The target was a bacterial cold-shock domain (CSD) protein: MAKMTGTVKWFSARRGYGFISDETEKDYFVHFSEIQTEGFRTLKPGQQVTFEAAEDEQGRELAKEVYPEDAVAEEEELGTSEAGL

The starting design was a 72-residue minibinder: SLSFGEKMDILMDRALEIAKRDISKVDEFVREFLIRNGLATGKDKERKIRETFNGVMIFIEMELKAEREANQ

Here is the predicted structure of the unmutated complex.
């Protein structure tokens, strides 16, 4: 099972599911239970993730072991502290 | 007009309702919904319909399983 990079196409926090697109624009179903975060398991459109492409027994493609890149989605009037260099 | 995410929420909710009455009609509904809402067009139309339908069916099966376990 190969790890892949993808981008969240959309995600419903209400229902706990969505789709992730890989580099070839192929879409994979994701259920919130596959999201590997400690807090609220949700994703945002455009969020970059790593995941394992998998298939169920019927050959339907889905995403497992989804690790979001840091979920920093705060919109503040304050500046950022990204100036590490 | 509805956002992409709102359209997808409607699709999934309605597909689940349809599946509870007649799961064989979900494929037709998903196809028509995607085409009507401009979510599956062009050369990739059939591929997008298939990929979306696959995800819809996974969702439906998970929801129906959860309902059975919660009710019985």
């Amino acid at each position: 099972m190969a790890k892949m990079t993808g981008t969240v196409k959309w995600f419903s926090a209400r229902r706990g599911y969505g789709f992730i697109s890989d580099e070839t624009e192929k879409d994979y179903f994701v259920h919130f239970s596959e999201i590997q975060t400690e807090g609220f398991r949700t994703l945002k459109p455009g969020q970059q993730v790593t995941f394992e492409a998998a298939e169920d027994e019927q050959g339907r493609e889905l995403a497992k072991e989804v690790y979001p890149e840091d979920a920093v989605a705060e919109e503040e009037e304050l500046g950022t502290s990204e100036a590490g260099l | 007009s509805l956002s992409f995410g709102e359209k997808m929420d409607i699709l999934m909710d309605r597909a689940l309702e349809i599946a509870k009455r007649d799961i064989s009609k979900v494929d037709e509904f998903v196809r028509e919904f995607l085409i009507r809402n401009g979510l599956a067009t062009g050369k990739d139309k059939e591929r997008k319909i298939r990929e979306t339908f696959n995800g819809v069916m996974i969702f439906i099966e998970m929801e129906l399983k959860a309902e059975r376990e919660a009710n019985q």

The site lay on the target's strands and adjoining loops, where Trp10, Tyr17, Phe19, Phe29 and His31 sat among charged residues such as Arg15, Glu25, Asp27 and Arg60. The binder faced it with helices 1 and 3. All structures and outcomes here are model predictions, not experimental results.

## Mutant 1: R47K

Arg47, in binder helix 3, hydrogen-bonded to the backbone of target Glu25. The predicted effect of R47K was that binding became neither stronger nor weaker. Lysine only grazed target Glu25 and Lys26, so a long, positive side chain may have sufficed without the hydrogen bond.

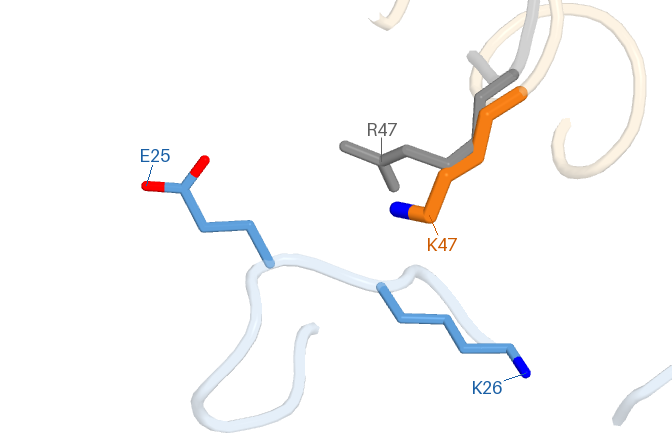
R47K beside target Glu25 and Lys26, with the old side chain gray, the new one orange and target residues blue. In every panel, a dashed line is a polar contact in that particular model; the text counts only contacts that most of the models share.

## Mutant 2: R47H

Histidine replaced the same backbone-bonding arginine. Of the two, the current lead and the R47H mutant, the better predicted binder was the lead. His47 made no lasting target contact, probably because it lacked the reach and charge of arginine or lysine.

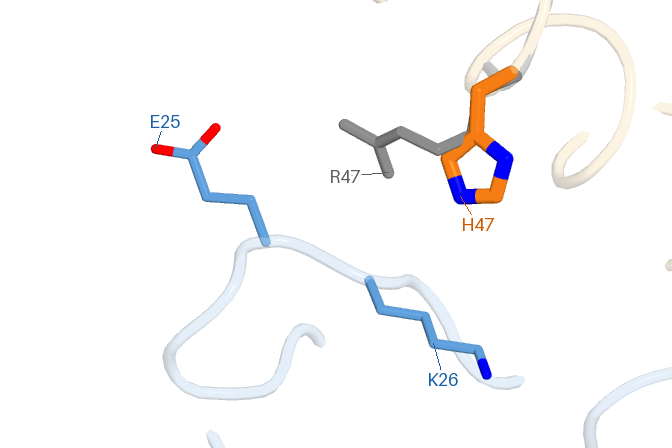
R47H with target Glu25 and Lys26.

## Mutant 3: K48L/G55A/E61A

In helix 3, Lys48 paired with target Asp27 and bonded to the Glu25 backbone, though near the like-charged Lys9. Gly55 brushed target Phe19 and Phe29, and Glu61 paired with target Arg60. The K48L/G55A/E61A change seemed to hurt predicted binding badly. The mutant could not be placed reliably; lost salt bridges or crowding at position 55 could have been responsible.

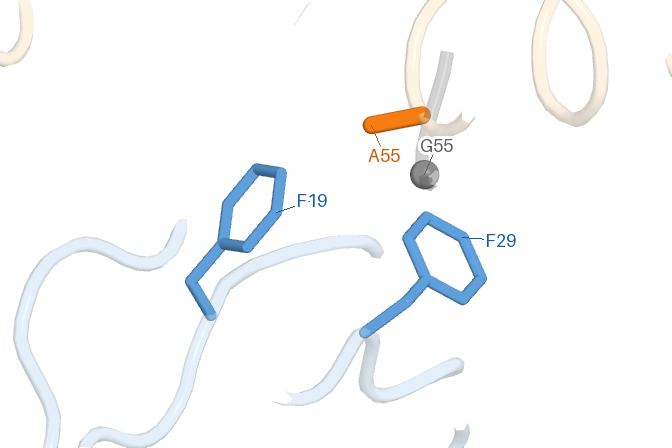
G55A with target Phe19 and Phe29.

## Mutant 4: E51D/G55F/M62R

Binder Glu51 lay against target Lys26 and Asp27, bonding to the latter's backbone despite their like charges. Gly55 faced target Phe19 and Phe29, and Met62 rested on target His31. After E51D/G55F/M62R, the binder was predicted to hold on far more loosely than the current lead. No dependable complex emerged, and no single replacement could be blamed.

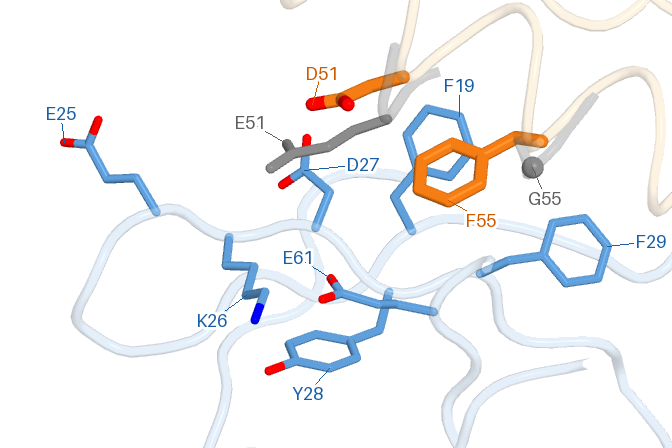
G55F and E51D with target Phe19, Glu25, Lys26, Asp27, Tyr28, Phe29 and Glu61.

## Mutant 5: G5A/D44K/E51D

Gly5, in helix 1, had no regular target contact, Asp44 sat in a loop near the like-charged target Glu25, and Glu51 lay against target Lys26 and Asp27. What G5A/D44K/E51D did to predicted binding was improve it, and this mutant became the current lead.

Lys44 formed a salt bridge with target Glu25, and Asp51 formed one with target Lys26 while keeping the Asp27 backbone bond. Ala5 made no consistent contact. Binder Arg47 now bonded to the target Thr24 backbone, and Met62 reached target Phe29. Better charge matching plausibly helped, but no replacement was tested alone.

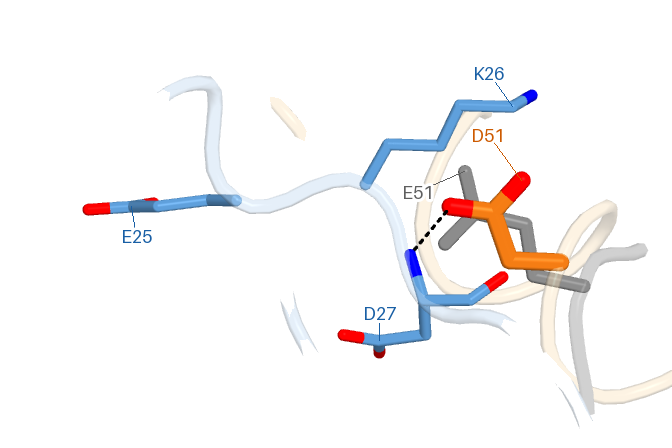
E51D with target Glu25, Lys26 and Asp27.

## Mutant 6: G55K

Binder Gly55 lightly touched target Phe19 and Phe29. With G55K, predicted affinity fell sharply. The binding arrangement became uncertain, suggesting that a long, charged side chain could not fit against these rings.

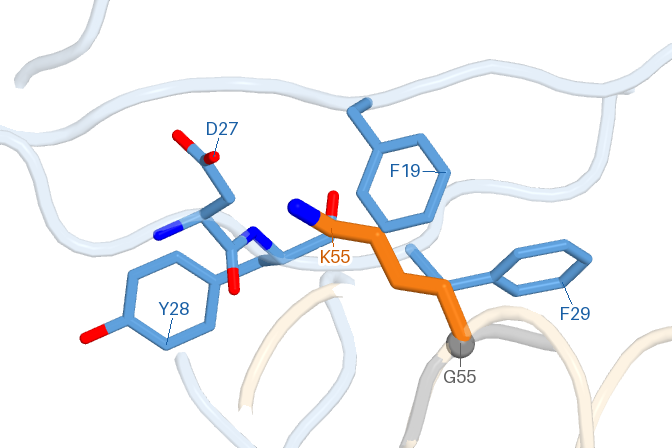
G55K laid onto the earlier design's pose, with target Phe19, Asp27, Tyr28 and Phe29.

## Mutant 7: F4I

Phe4, in helix 1, rested against target Lys9 and Trp10. The predicted effect of F4I was weaker binding. Ile4 lost these contacts, although binder Lys44 settled against target Glu25. The shorter, branched side chain probably could not reach the tryptophan as the ring had.

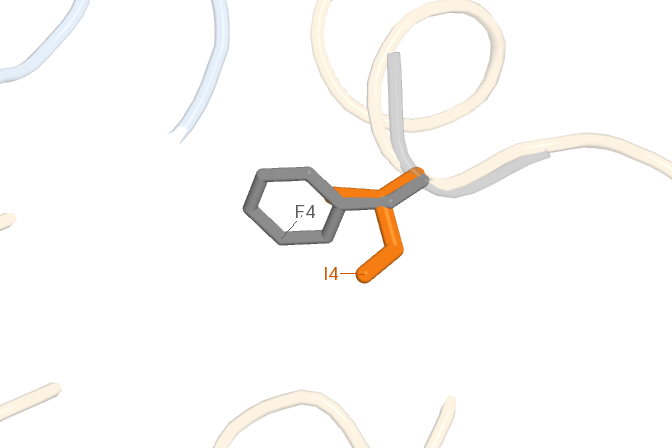
F4I, with the old binder laid onto the new pose and no target residue close enough to draw.

## Mutant 8: E61I

Binder Glu61 paired with target Arg60 but lay near the like-charged target Asp56. Of the current lead and the E61I mutant, neither was the clearly better predicted binder. Ile61 only skimmed target Gln58 and Arg60, while binder Asp51 moved against target Lys26. Losing an attraction and a repulsion together may have roughly cancelled out.

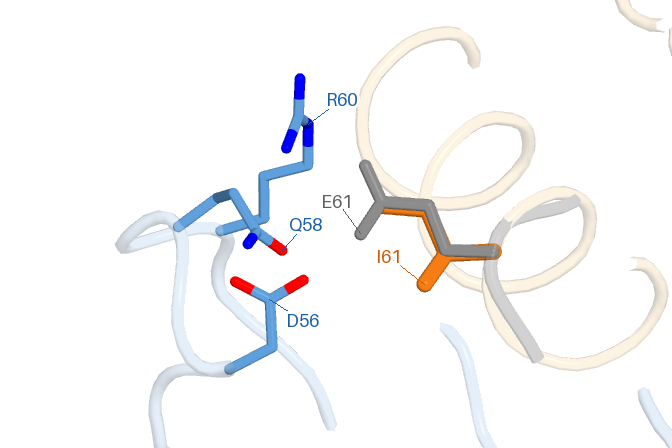
E61I with target Asp56, Gln58 and Arg60.

## Mutant 9: M62V

Binder Met62 lay across target Phe29 and His31. The M62V change seemed to hurt predicted binding. Valine kept neither contact, presumably because it was too short.

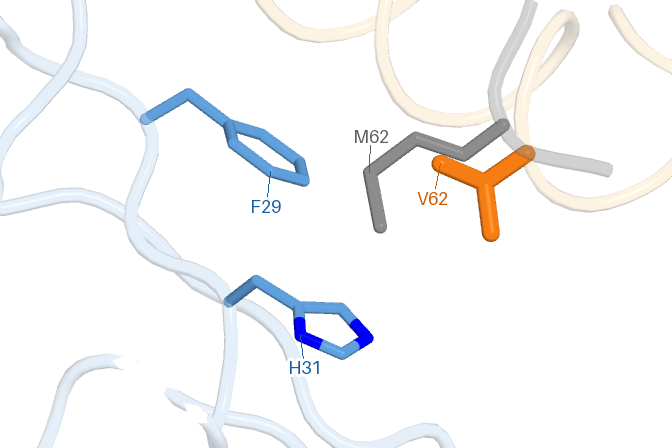
M62V with target Phe29 and His31.

## Mutant 10: F4W/T52S/I58R

Binder Phe4 contacted target Lys9 and Trp10; in helix 3, Thr52 grazed target Phe19 and Ile58 nestled against target Phe29 and Arg60. After F4W/T52S/I58R, the modelled hold on the target was far looser than the current lead's. No trustworthy placement was found. Arginine at 58 may have put an unwelcome charge beside target Arg60, but its effect was not isolated.

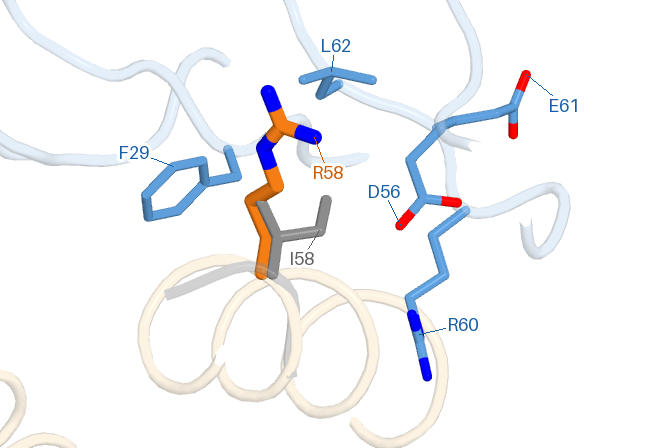
I58R laid onto the earlier design's pose, with target Phe29, Asp56, Arg60, Glu61 and Leu62.

## Mutant 11: M12I

Met12, in helix 1, leaned on target Tyr17. What M12I did to predicted binding was reduce it greatly. Ile12 still met Tyr17, but binder Phe59 left target Phe29 and gained contact with Arg15. Binder Asp51 lost its bridge to target Lys26, and Met57 lost target Arg60. New contacts from binder Asp13 to target Arg14 and Lys44 to target Glu25 did not compensate. Branching near the backbone may have disturbed the seating of helix 3.

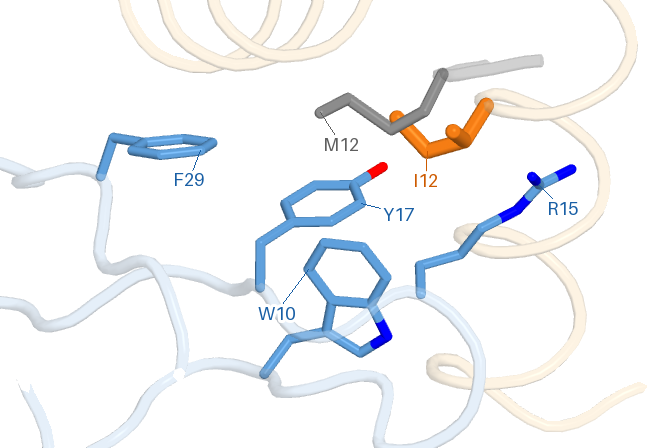
M12I with target Trp10, Arg15, Tyr17 and Phe29.

## Mutant 12: M12V

Valine replaced the same methionine beside target Tyr17. With M12V, computed affinity fell steeply. Val12 retained Tyr17, but Phe59 shifted as before, and binder Asp51 and Met57 lost the same contacts. The repetition suggested a need for methionine's long, flexible, unbranched shape.

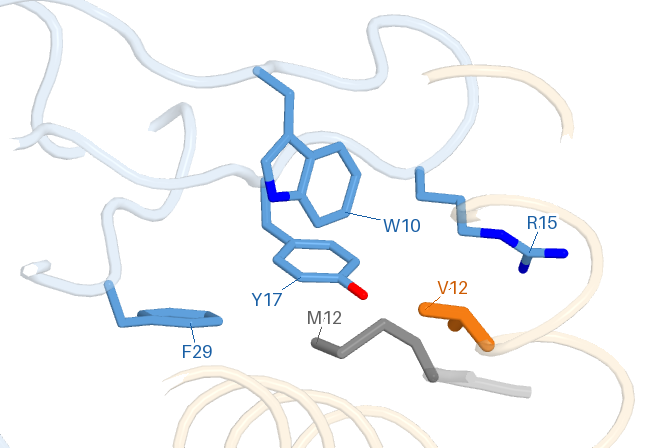
M12V with target Trp10, Arg15, Tyr17 and Phe29.

## Mutant 13: F4M/D9Q/R47E

Binder Phe4 contacted target Lys9 and Trp10, Asp9 in helix 1 paired with target Arg15, and Arg47 bonded to the target Thr24 backbone. The computed effect of F4M/D9Q/R47E was much weaker binding. Met4 kept the phenylalanine's partners, Gln9 bonded to target Ser12 and touched Arg15 without a salt bridge, and Glu47 lost contact. Removing one charge and reversing another near target Glu25 may both have contributed.

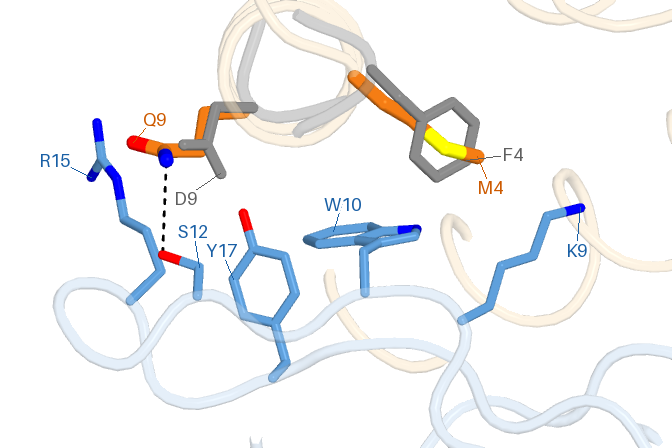
D9Q and F4M with target Lys9, Trp10, Ser12, Arg15 and Tyr17.

## Mutant 14: D9E

Binder Asp9 formed a salt bridge with target Arg15. Of the current lead and the D9E mutant, the better predicted binder was the mutant, which became the lead. Glu9 lay against target Ser12, hydrogen-bonded to it and paired with target Arg14. The extra methylene probably brought both within reach while preserving the negative charge.

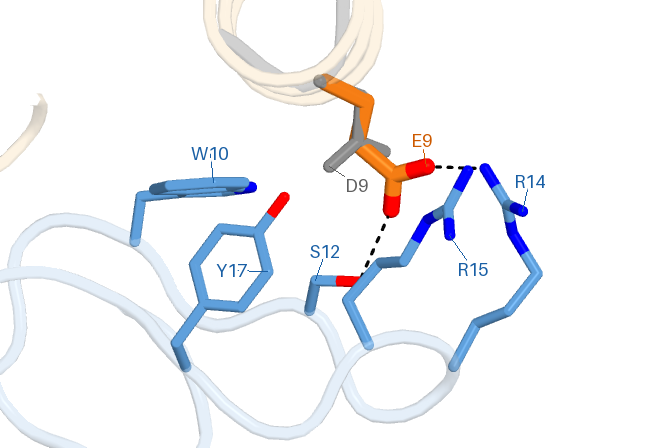
D9E with target Trp10, Ser12, Arg14, Arg15 and Tyr17.

## Mutant 15: M62Y

Binder Met62 still spanned target Phe29 and His31. The M62Y change seemed to do little to predicted binding, and was not retained. Tyrosine kept both contacts, and binder Met12 gained target Phe19. Given the valine result, reach appeared to matter more here than aromatic character.

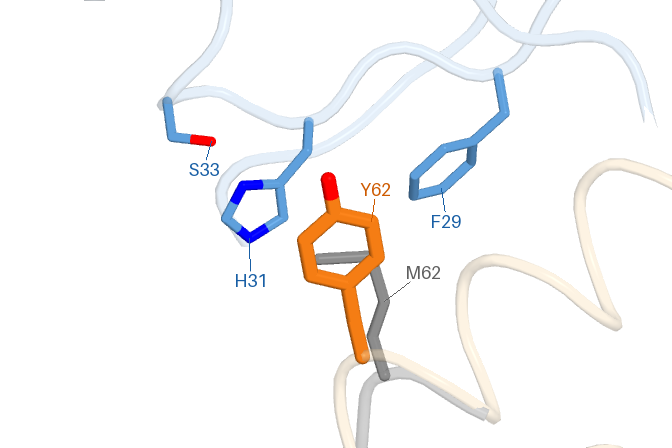
M62Y with target Phe29, His31 and Ser33.

## Mutant 16: G55F

Binder Gly55 sat just within reach of target Phe19 and Phe29. After G55F alone, the binder was expected to hold on far more loosely than the current lead. Phe55 touched target Trp10, Tyr17, Gly18, Phe19 and Phe29, yet binder Asp51 lost its bond to the target Asp27 backbone and Met57 lost target Arg60. The ring probably wedged helix 3 away, consistent with the poor predictions for every mutant that enlarged position 55.

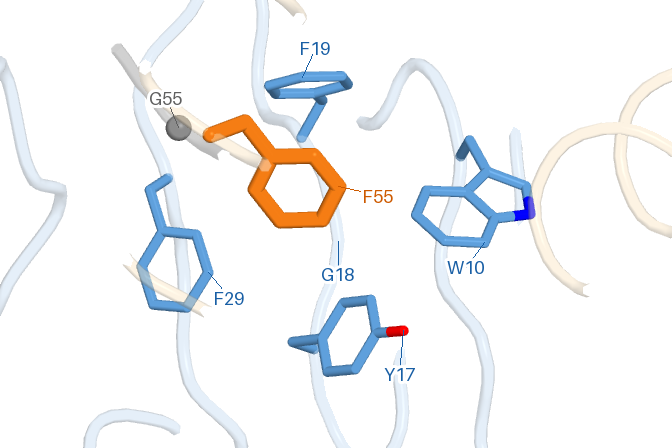
G55F with target Trp10, Tyr17, Gly18, Phe19 and Phe29.

## Mutant 17: I18V

Ile18, in binder helix 1, had no persistent target contact. With I18V, predicted affinity rose, and the mutant became the lead. Val18 also stayed off the target, so the contacts did not explain the gain.

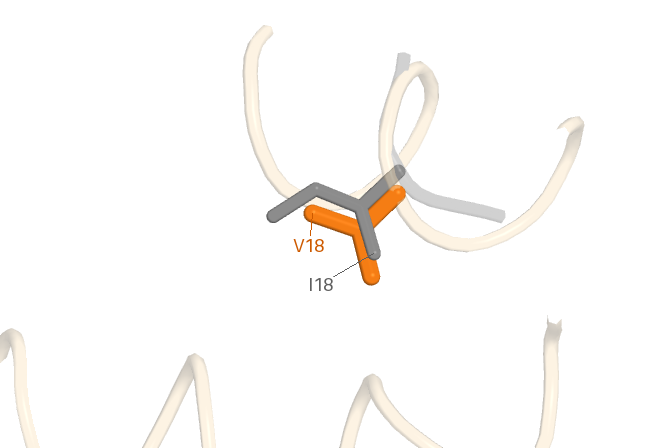
I18V, with no target residue close enough to draw.

## Final design and site preferences

The best design carried G5A/D9E/I18V/D44K/E51D and was predicted to bind far better than the start, with a confidently modelled interface in which Ala5 also touched target Trp10.

Its sequence was: SLSFAEKMEILMDRALEVAKRDISKVDEFVREFLIRNGLATGKKKERKIRDTFNGVMIFIEMELKAEREANQ

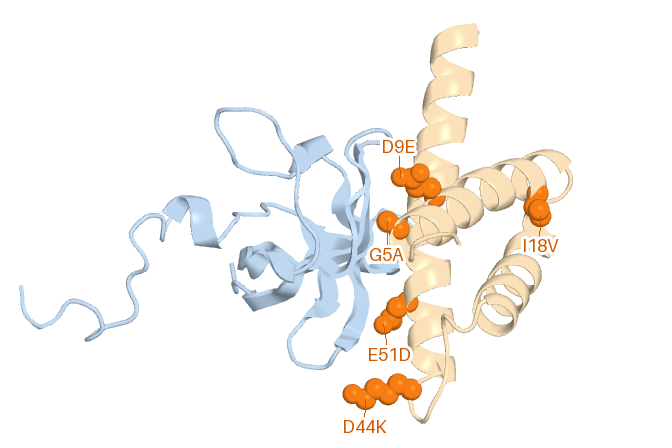
The final complex, with the target pale blue, the binder pale orange and side chains differing from the start as orange spheres.

The predictions favored long or aromatic hydrophobic side chains over the target's exposed rings. Binder Phe4 and Met8 covered target Trp10, Met12 and Phe59 covered Tyr17 and Phe29, Ile58 met Phe29, Arg60 and Leu62, and methionine or tyrosine at 62 spanned Phe29 and His31. Glycine was preferred at 55, apparently allowing a close approach.

Around this core, they favored complementary charges: binder Glu9 and Asp13 toward target Arg14 and Arg15, arginine or lysine at 47, and, as part of a joint replacement, Lys44 and Asp51 toward target Glu25 and Lys26. The salt bridge from binder position 61 appeared dispensable. The predictions argued against shorter, branched side chains at 4, 12 and 62, histidine at 47, and bulk at 55, even when it added contacts.